The target is a bacterial protein containing a polymerase nucleotidyl transferase domain, and the sequence used here may cover just one domain. Its binding site combines a helical face of aromatic and acidic side chains with neighbouring loops.

Target sequence: MKKNKILMMIKNSVKSIDPSAIVILFGSYARGDNKKESDIDLLILLNKDSVSRNDEKQIKYPLYEIEFEIGKIISPIVLTLKDWTSKHKITPFYENVTQEGIIL

The binder is a nanobody (VHH) with this starting sequence: QLQLVESGGGLVQAGGSLRLSCTASGRPEKMGWFRQGPGKEREFVALINWEEGSSYYADSVKGRFTISRDNAKNTLYLQMNSLKSEDTAVYYCAALVRERVTGRSATYWGKGTRVTVSS

This is the structural model for those sequences.
Amino acid sequence: MKKNKILMMIKNSVKSIDPSAIVILFGSYARGDNKKESDIDLLILLNKDSVSRNDEKQIKYPLYEIEFEIGKIISPIVLTLKDWTSKHKITPFYENVTQEGIIL
Amino acid sequence: QLQLVESGGGLVQAGGSLRLSCTASGRPEKMGWFRQGPGKEREFVALINWEEGSSYYADSVKGRFTISRDNAKNTLYLQMNSLKSEDTAVYYCAALVRERVTGRSATYWGKGTRVTVSS
């Protein structure tokens, strides 16, 4: 299955649950140096004050259907936009995602 | 190579129940059930995260089907209750596996077991 089709499936899955969510691809898939063993790394930012257990399940579990279809691991991190731009802003992770990440 | 062996399919009257089983020869990250009805595309039914045991269902089967696993027997189950004619399909077991040495993942599919629901 082609990379662009996979990324569209992921975007559509998340947006169908929460149209306001920001889906950011990072890691090797965002850089373009992904290998056959590479996971698909996602940062999903919700426009909410907090991420509940139900919020996390609603976003992540449909992505697990996609994993079976493509035979690759998807590694989603779900955060609020508020926490991302405040609490995480000073971390090396924030810097890496800001430099290499691709908004889907 | 991971081997998946399904069993438990058959003919059942509407409103009845069946239990599908799938025995794996290895240890997966996730396992699930898919189905393909006559003239339809293969569709997702249910999945389970193998270690933690959490599960997720397609809306069409929620409340009627229960996915479970037995770690000791390396076996996945699907309990299907209140069966409808729309549930008639070949049911496939699927396993998502990550190889520890290479880190490479792949999905393995069983051959399927037929479920026919008659009115």

All structures and binding changes described here are computed predictions, not laboratory observations. Residues are numbered sequentially along each chain, not by an antibody scheme. The target's helical face includes Tyr61, Tyr64, Glu65, Glu67 and Phe68, while its loops contribute Lys36, Glu37, Asp39, Gly71, Lys72 and Ile73. Every replacement is in the binder, and each variant is built on and compared with the current lead, initially the starting design.

Binder Thr107 rests against target Phe68 and hydrogen bonds to its backbone. What does Thr107Met do?

Result: It is predicted to weaken binding greatly, and no reliable bound arrangement emerges. Methionine is longer and lacks threonine's hydroxyl, so crowding and a lost hydrogen bond are both plausible causes.

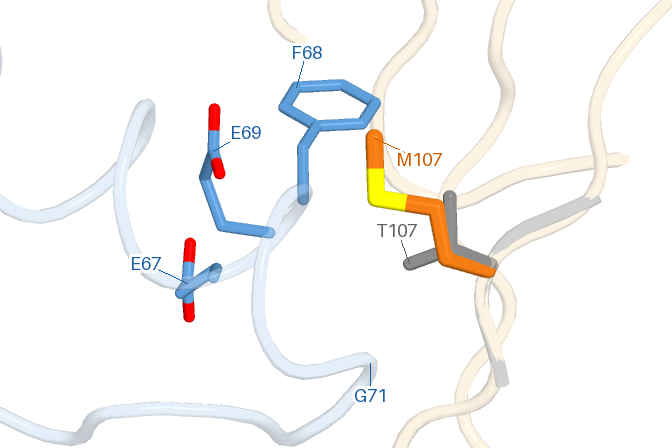
Thr107Met is overlaid on the earlier pose, with the old side chain gray, the new one orange, and target Glu67, Phe68, Glu69 and Gly71 blue. In every panel, a dashed line is a polar contact in that particular model; the text goes by what most predictions agree on, which may be fewer bonds.

Binder Thr102 only grazes target Glu37, while Thr107 bonds to the backbone of target Phe68. How does Thr102His/Thr107Leu fare?

Result: This variant is a far poorer predicted binder and cannot be placed with confidence. Leucine, like methionine, adds bulk and removes the hydroxyl at 107, although His102 may contribute too.

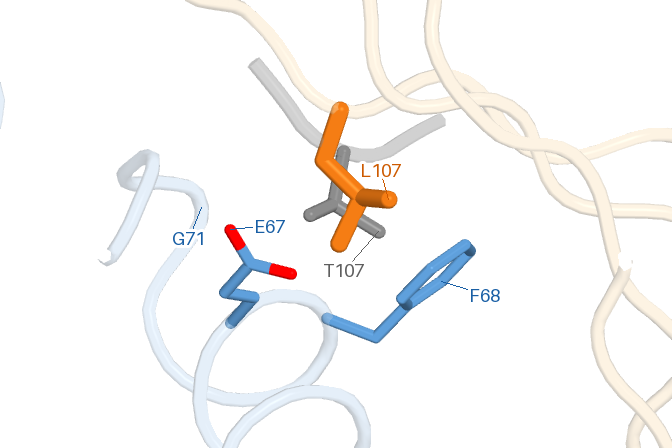
Thr107Leu is shown beside target Glu67, Phe68 and Gly71.

Binder Asn49 lightly touches target Tyr61 and Tyr64, and binder Leu96 nestles among target Glu67, Phe68, Gly71 and Ile73. What follows from Asn49Trp/Leu96Trp?

Result: The pair is expected to hurt severely, leaving no trustworthy pose. One or both tryptophans may be too large for the available space, but this variant cannot say which.

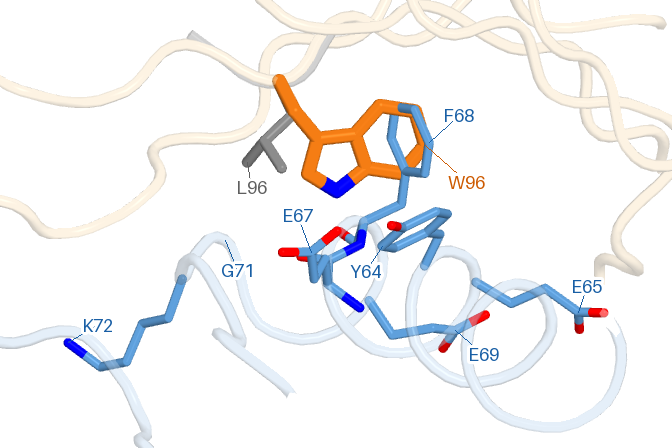
Leu96Trp is laid onto the earlier pose near target Tyr64, Glu67, Phe68 and Gly71.

What about Ala95Asp/Thr107Glu, where the alanine barely reaches target Phe68 and the threonine bonds to its backbone?

Result: Predicted binding is much weaker, with no dependable placement. Two new negative charges near an acidic helix could be repelled, and either might be costly to bury. Their effects are not separated.

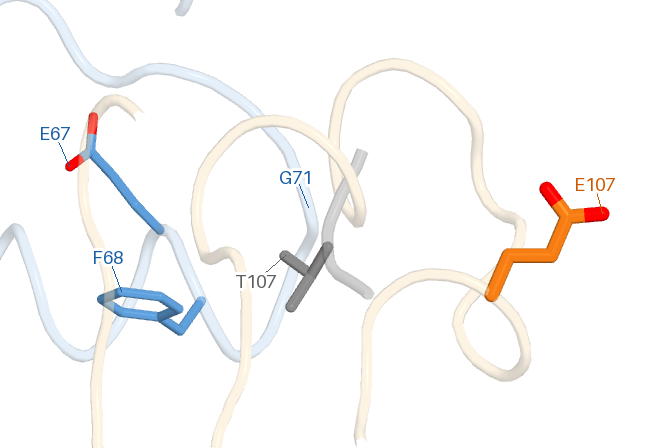
Thr107Glu is superimposed on the earlier pose with target Glu67, Phe68 and Gly71.

Binder Lys30 lies against target Tyr64 and Phe68 and forms a salt bridge with Glu67. How does Lys30Leu compare?

Result: Predicted binding is essentially unchanged, and the replacement is not kept. Leucine loses the salt bridge but packs against all three target residues, while binder Glu29 gains contact with target Ile73. This packing may offset the missing charge pair.

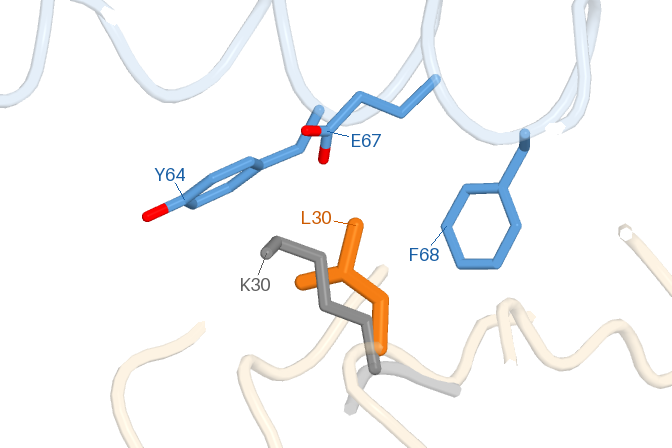
Lys30Leu appears with target Tyr64, Glu67 and Phe68.

Binder Arg98 makes a salt bridge with target Asp39 and leans on Ile73. What is the effect of Arg98Leu?

Result: It is predicted to weaken binding sharply, and the nanobody's position becomes uncertain. Leucine could suit the nonpolar Ile73 but cannot pair with Asp39, suggesting that arginine's charge or reach matters.

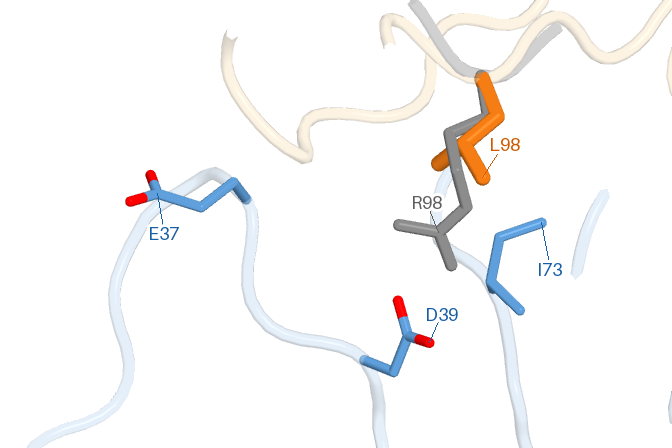
Arg98Leu is overlaid on the earlier pose beside target Glu37, Asp39 and Ile73.

What happens when Arg98Phe replaces that same partner of target Asp39 and Ile73 with an aromatic ring?

Result: The variant is a much poorer predicted binder, again without a convincing pose. A larger hydrophobic group apparently cannot stand in for a long, positive side chain beside this acidic loop.

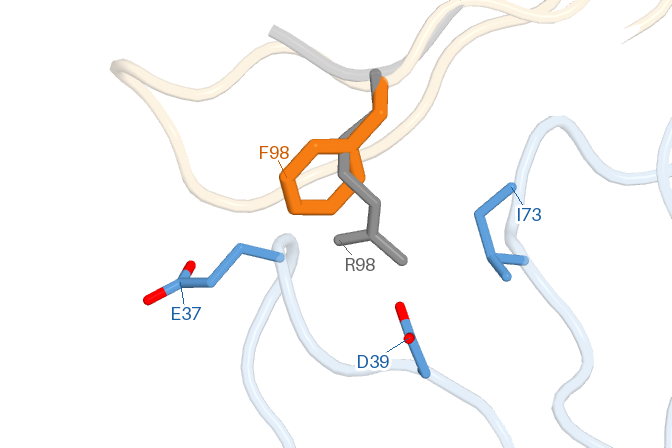
Arg98Phe is laid onto the earlier pose with target Glu37, Asp39 and Ile73.

Binder Leu47 sits against the rings of target Tyr64 and Phe68. How does Leu47Ser perform?

Result: It is expected to hurt binding. Serine still contacts Phe68 but no longer reaches Tyr64. A small polar side chain probably covers this aromatic patch less effectively than leucine.

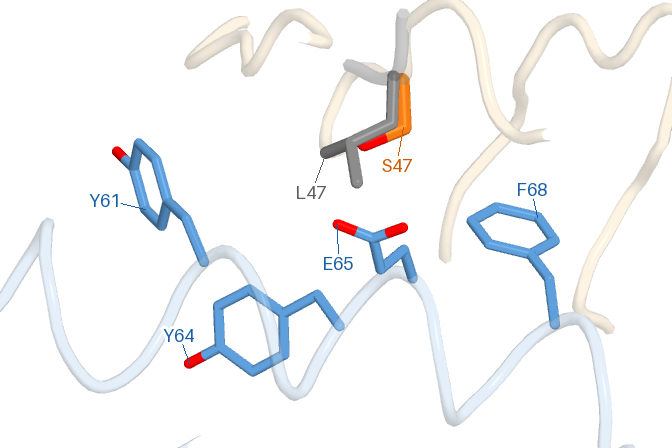
Leu47Ser is shown among target Tyr61, Tyr64, Glu65 and Phe68.

Binder Ser105 hydrogen bonds to the backbone of target Gly71 and touches Ile73. What does Ser105Ala change?

Result: The replacement is predicted to weaken binding. Alanine packs against target Lys72 and Ile73, but the bond to Gly71 is gone. The hydroxyl seems useful beside a loop with accessible backbone groups.

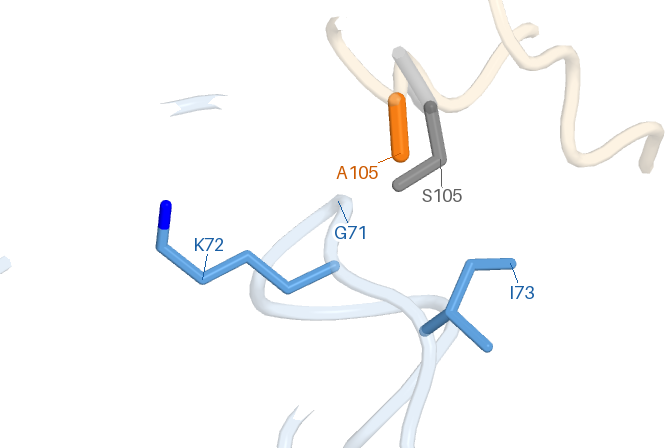
Ser105Ala appears beside target Gly71, Lys72 and Ile73.

How does Leu96Trp behave alone, given that the leucine fits against target Glu67, Phe68, Gly71 and Ile73?

Result: Predicted binding falls steeply, and no reliable complex is obtained. The space where the target helix ends is probably too tight for tryptophan. This replacement could by itself account for the earlier double tryptophan outcome, leaving the effect of Trp49 unknown.

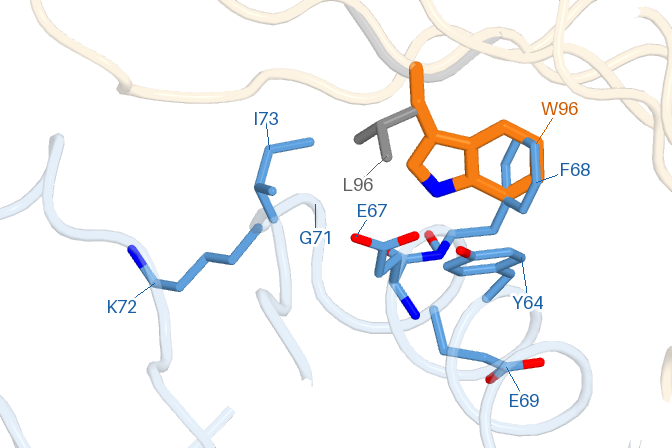
Leu96Trp is superimposed on the earlier pose near target Glu67, Phe68, Gly71 and Ile73.

Binder Ser54 hydrogen bonds to target Tyr61. Binder Arg104 contacts target Lys36 and Glu37, bringing its positive charge near the lysine's. What comes of Ser54Asp/Arg104Pro?

Result: The pair is predicted to strengthen binding, and this variant becomes the current lead. Asp54 only brushes Tyr61, but binder Leu47 now packs against that ring and binder Asn49 hydrogen bonds to the same tyrosine. Pro104 touches Lys36 without charge repulsion. Either region could supply the gain, so neither replacement can be credited from this comparison.

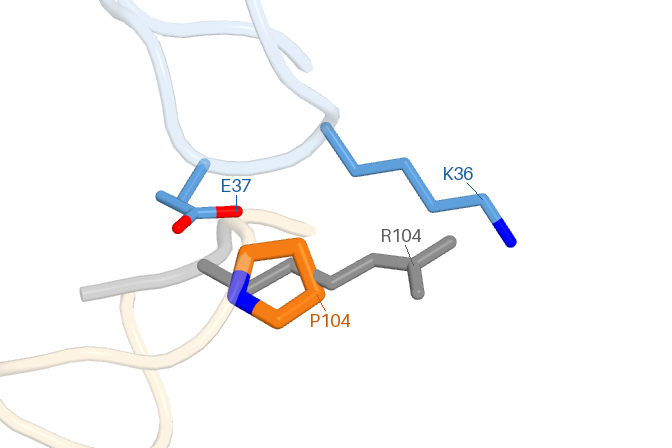
Arg104Pro is shown with target Lys36 and Glu37.

In the current lead, binder Asn49 both packs against and hydrogen bonds to target Tyr61. What does Asn49Leu do?

Result: It is expected to help and is carried forward alongside Asp54 and Pro104. Leucine gives up the hydrogen bond but contacts both target Tyr61 and Tyr64, while binder Leu47 loses its Tyr61 contact. Nonpolar packing across two rings is probably worth more here than one polar bond.

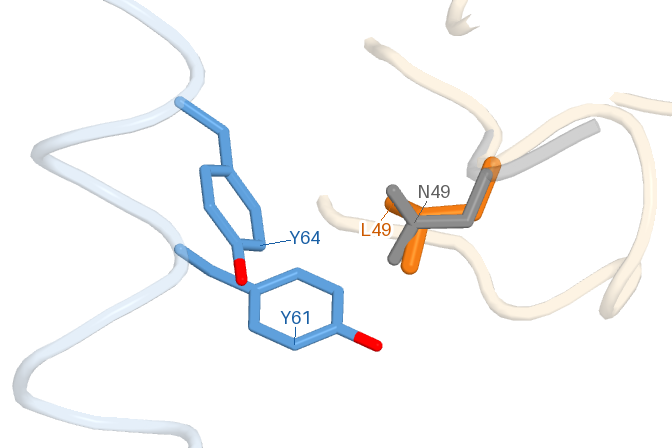
Asn49Leu appears next to target Tyr61 and Tyr64.

Binder Gly103 skims target Glu37, and Thr107 still bonds to the backbone of target Phe68. How does Gly103Ser/Thr107Tyr compare?

Result: It is a far poorer predicted binder. Ser103 makes no consistent contact. Tyr107 packs widely, hydrogen bonding to target Glu67 and the backbones of Lys72 and Ile73. However, binder Leu47 loses target Glu65 and Phe68, and binder Leu96 loses Glu67. The large ring may gain its contacts by displacing more valuable ones, though losing a flexible glycine could also matter.

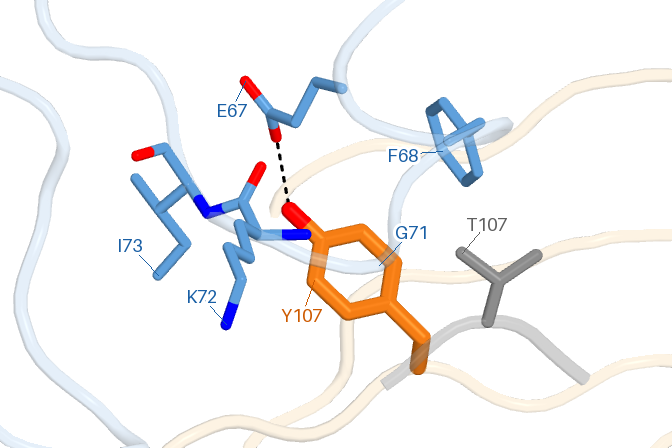
Thr107Tyr is shown among target Glu67, Phe68, Gly71, Lys72 and Ile73.

What is the outcome of Lys30Trp, which replaces the lysine that pairs with target Glu67 and lies along Tyr64 and Phe68?

Result: It is predicted to weaken binding drastically, with no credible pose. Since leucine is tolerated here without the salt bridge, tryptophan's bulk is a likelier cause than the lost charge.

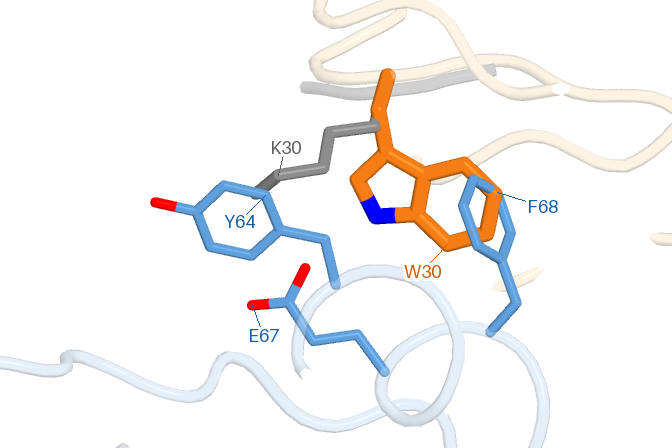
Lys30Trp is overlaid on the earlier pose with target Tyr64, Glu67 and Phe68.

Binder Ser55 has marginal contact with target Tyr61, while Lys30 meets target Tyr64, Glu67 and Phe68. How does Lys30Trp/Ser55Met fare?

Result: The combination is expected to hurt greatly, and its placement is unreliable. Met55 does not rescue the tryptophan variant, and its own effect cannot be read from this pair.

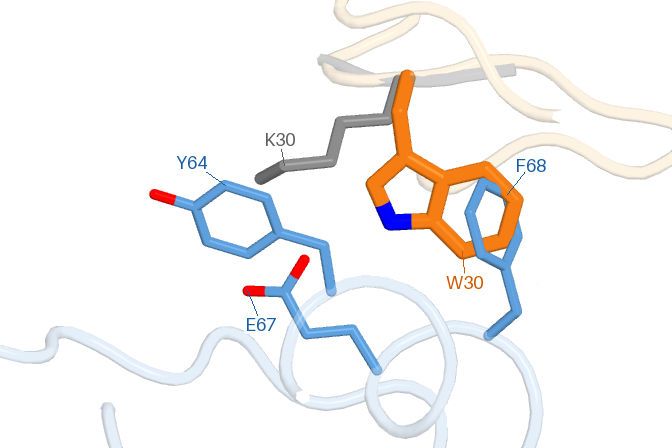
Lys30Trp from this pair is laid onto the earlier pose beside target Tyr64, Glu67 and Phe68.

Binder Leu96 now contacts target Glu67, Phe68 and Gly71, and binder Arg98 forms its salt bridge with target Asp39. What follows from Leu96Tyr/Arg98Lys?

Result: Predicted binding is far weaker, and the bound geometry is uncertain. Tyrosine may crowd position 96 as tryptophan seems to. Lysine keeps the charge at 98 but has less reach and different hydrogen bonding geometry, so either replacement could be responsible.

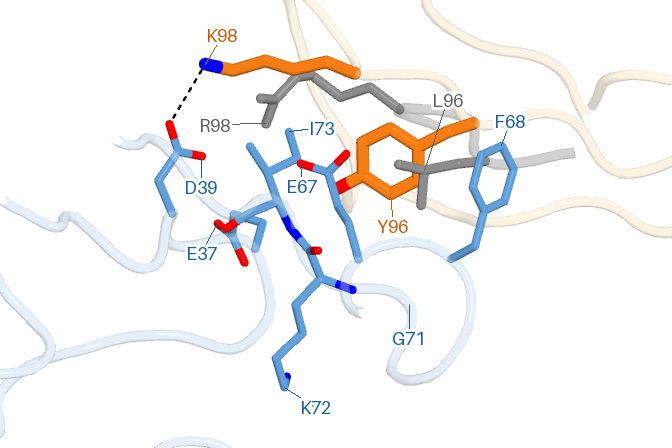
Leu96Tyr/Arg98Lys appears with target residues including Asp39, Glu67, Phe68 and Ile73.

Binder Ala106 makes only glancing contact with target Gly71. What does Ala106Val do?

Result: It leaves predicted binding about level, so the current lead keeps alanine. Valine hardly reaches Gly71 either, suggesting that its extra carbons add little to the interface.

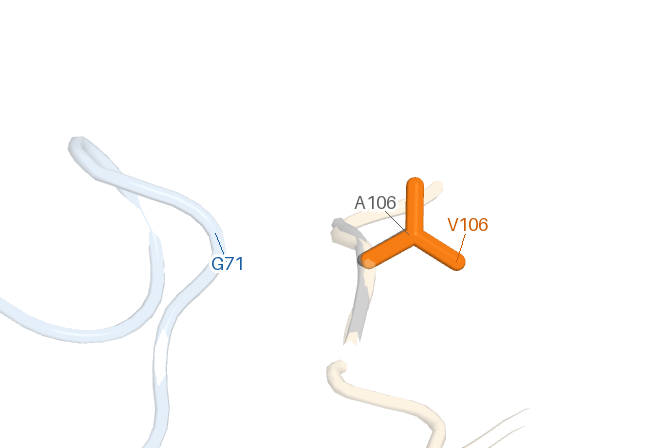
Ala106Val is shown near target Gly71.

Binder Pro104 rests against target Lys36 and Glu37. What happens when Pro104Arg restores the starting residue?

Result: The variant is a better predicted binder and becomes the current lead. Arg104 contacts both residues, despite again placing like charges together at Lys36. Elsewhere, binder Asp54 gains a salt bridge with target Arg53, binder Leu47 regains target Tyr61, and binder Ser105 loses a hydrogen bond to the backbone of target Ile73. The benefit may therefore be indirect. This also suggests that Asp54 drives the earlier paired gain, although it is never tested alone.

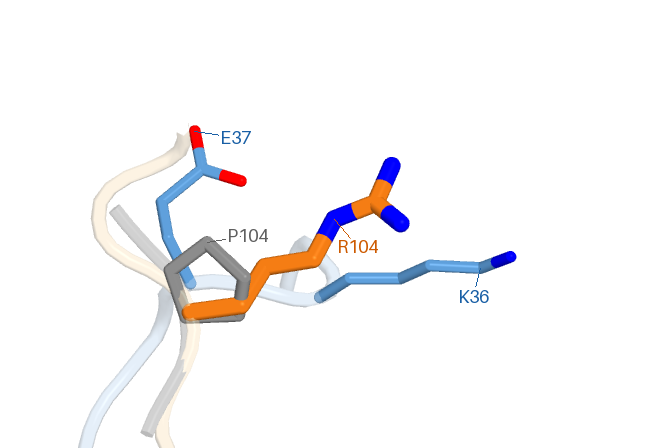
Pro104Arg appears beside target Lys36 and Glu37.

This last variant is the best overall. It differs from the start only by Asn49Leu/Ser54Asp, yet is a far better predicted binder, with a confidently modelled interface.

Final sequence: QLQLVESGGGLVQAGGSLRLSCTASGRPEKMGWFRQGPGKEREFVALILWEEGDSYYADSVKGRFTISRDNAKNTLYLQMNSLKSEDTAVYYCAALVRERVTGRSATYWGKGTRVTVSS

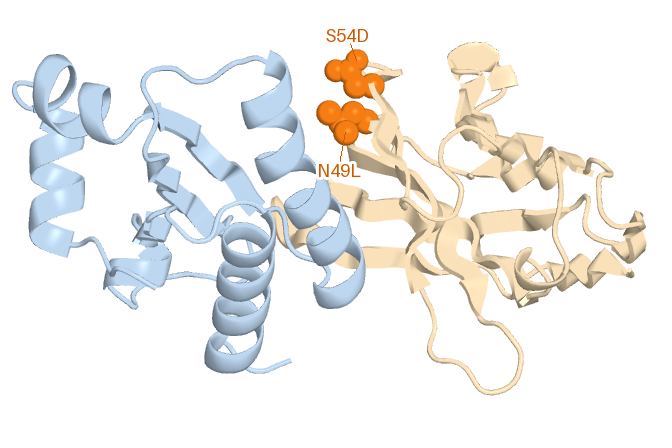
The whole final complex shows the target in pale blue and the binder in pale orange, with the Asn49Leu/Ser54Asp side chains as orange spheres.

Against this target, the predictions favor close nonpolar coverage of the helix's aromatic rings. Binder Phe34, Leu47, Ala94 and Leu96 surround target Phe68, binder Leu47 and Leu49 cover target Tyr61 and Tyr64, and binder Tyr56 adds packing on Tyr61. Leucine suits binder positions 47, 49 and 96, while position 30 accepts lysine or leucine.

Around that patch, they favor small hydroxyl side chains at binder positions 105 and 107, near the target backbone, and complementary charges: binder Arg98 with target Asp39 and, less certainly, binder Asp54 with target Arg53. Arginine is preferred to proline at binder position 104 once Leu49 and Asp54 are present. The binder changes they discourage are large rings at 30 or 96, anything bulkier than threonine at 107, a hydrophobic residue at 98, a small polar one at 47, and loss of the hydroxyl at 105.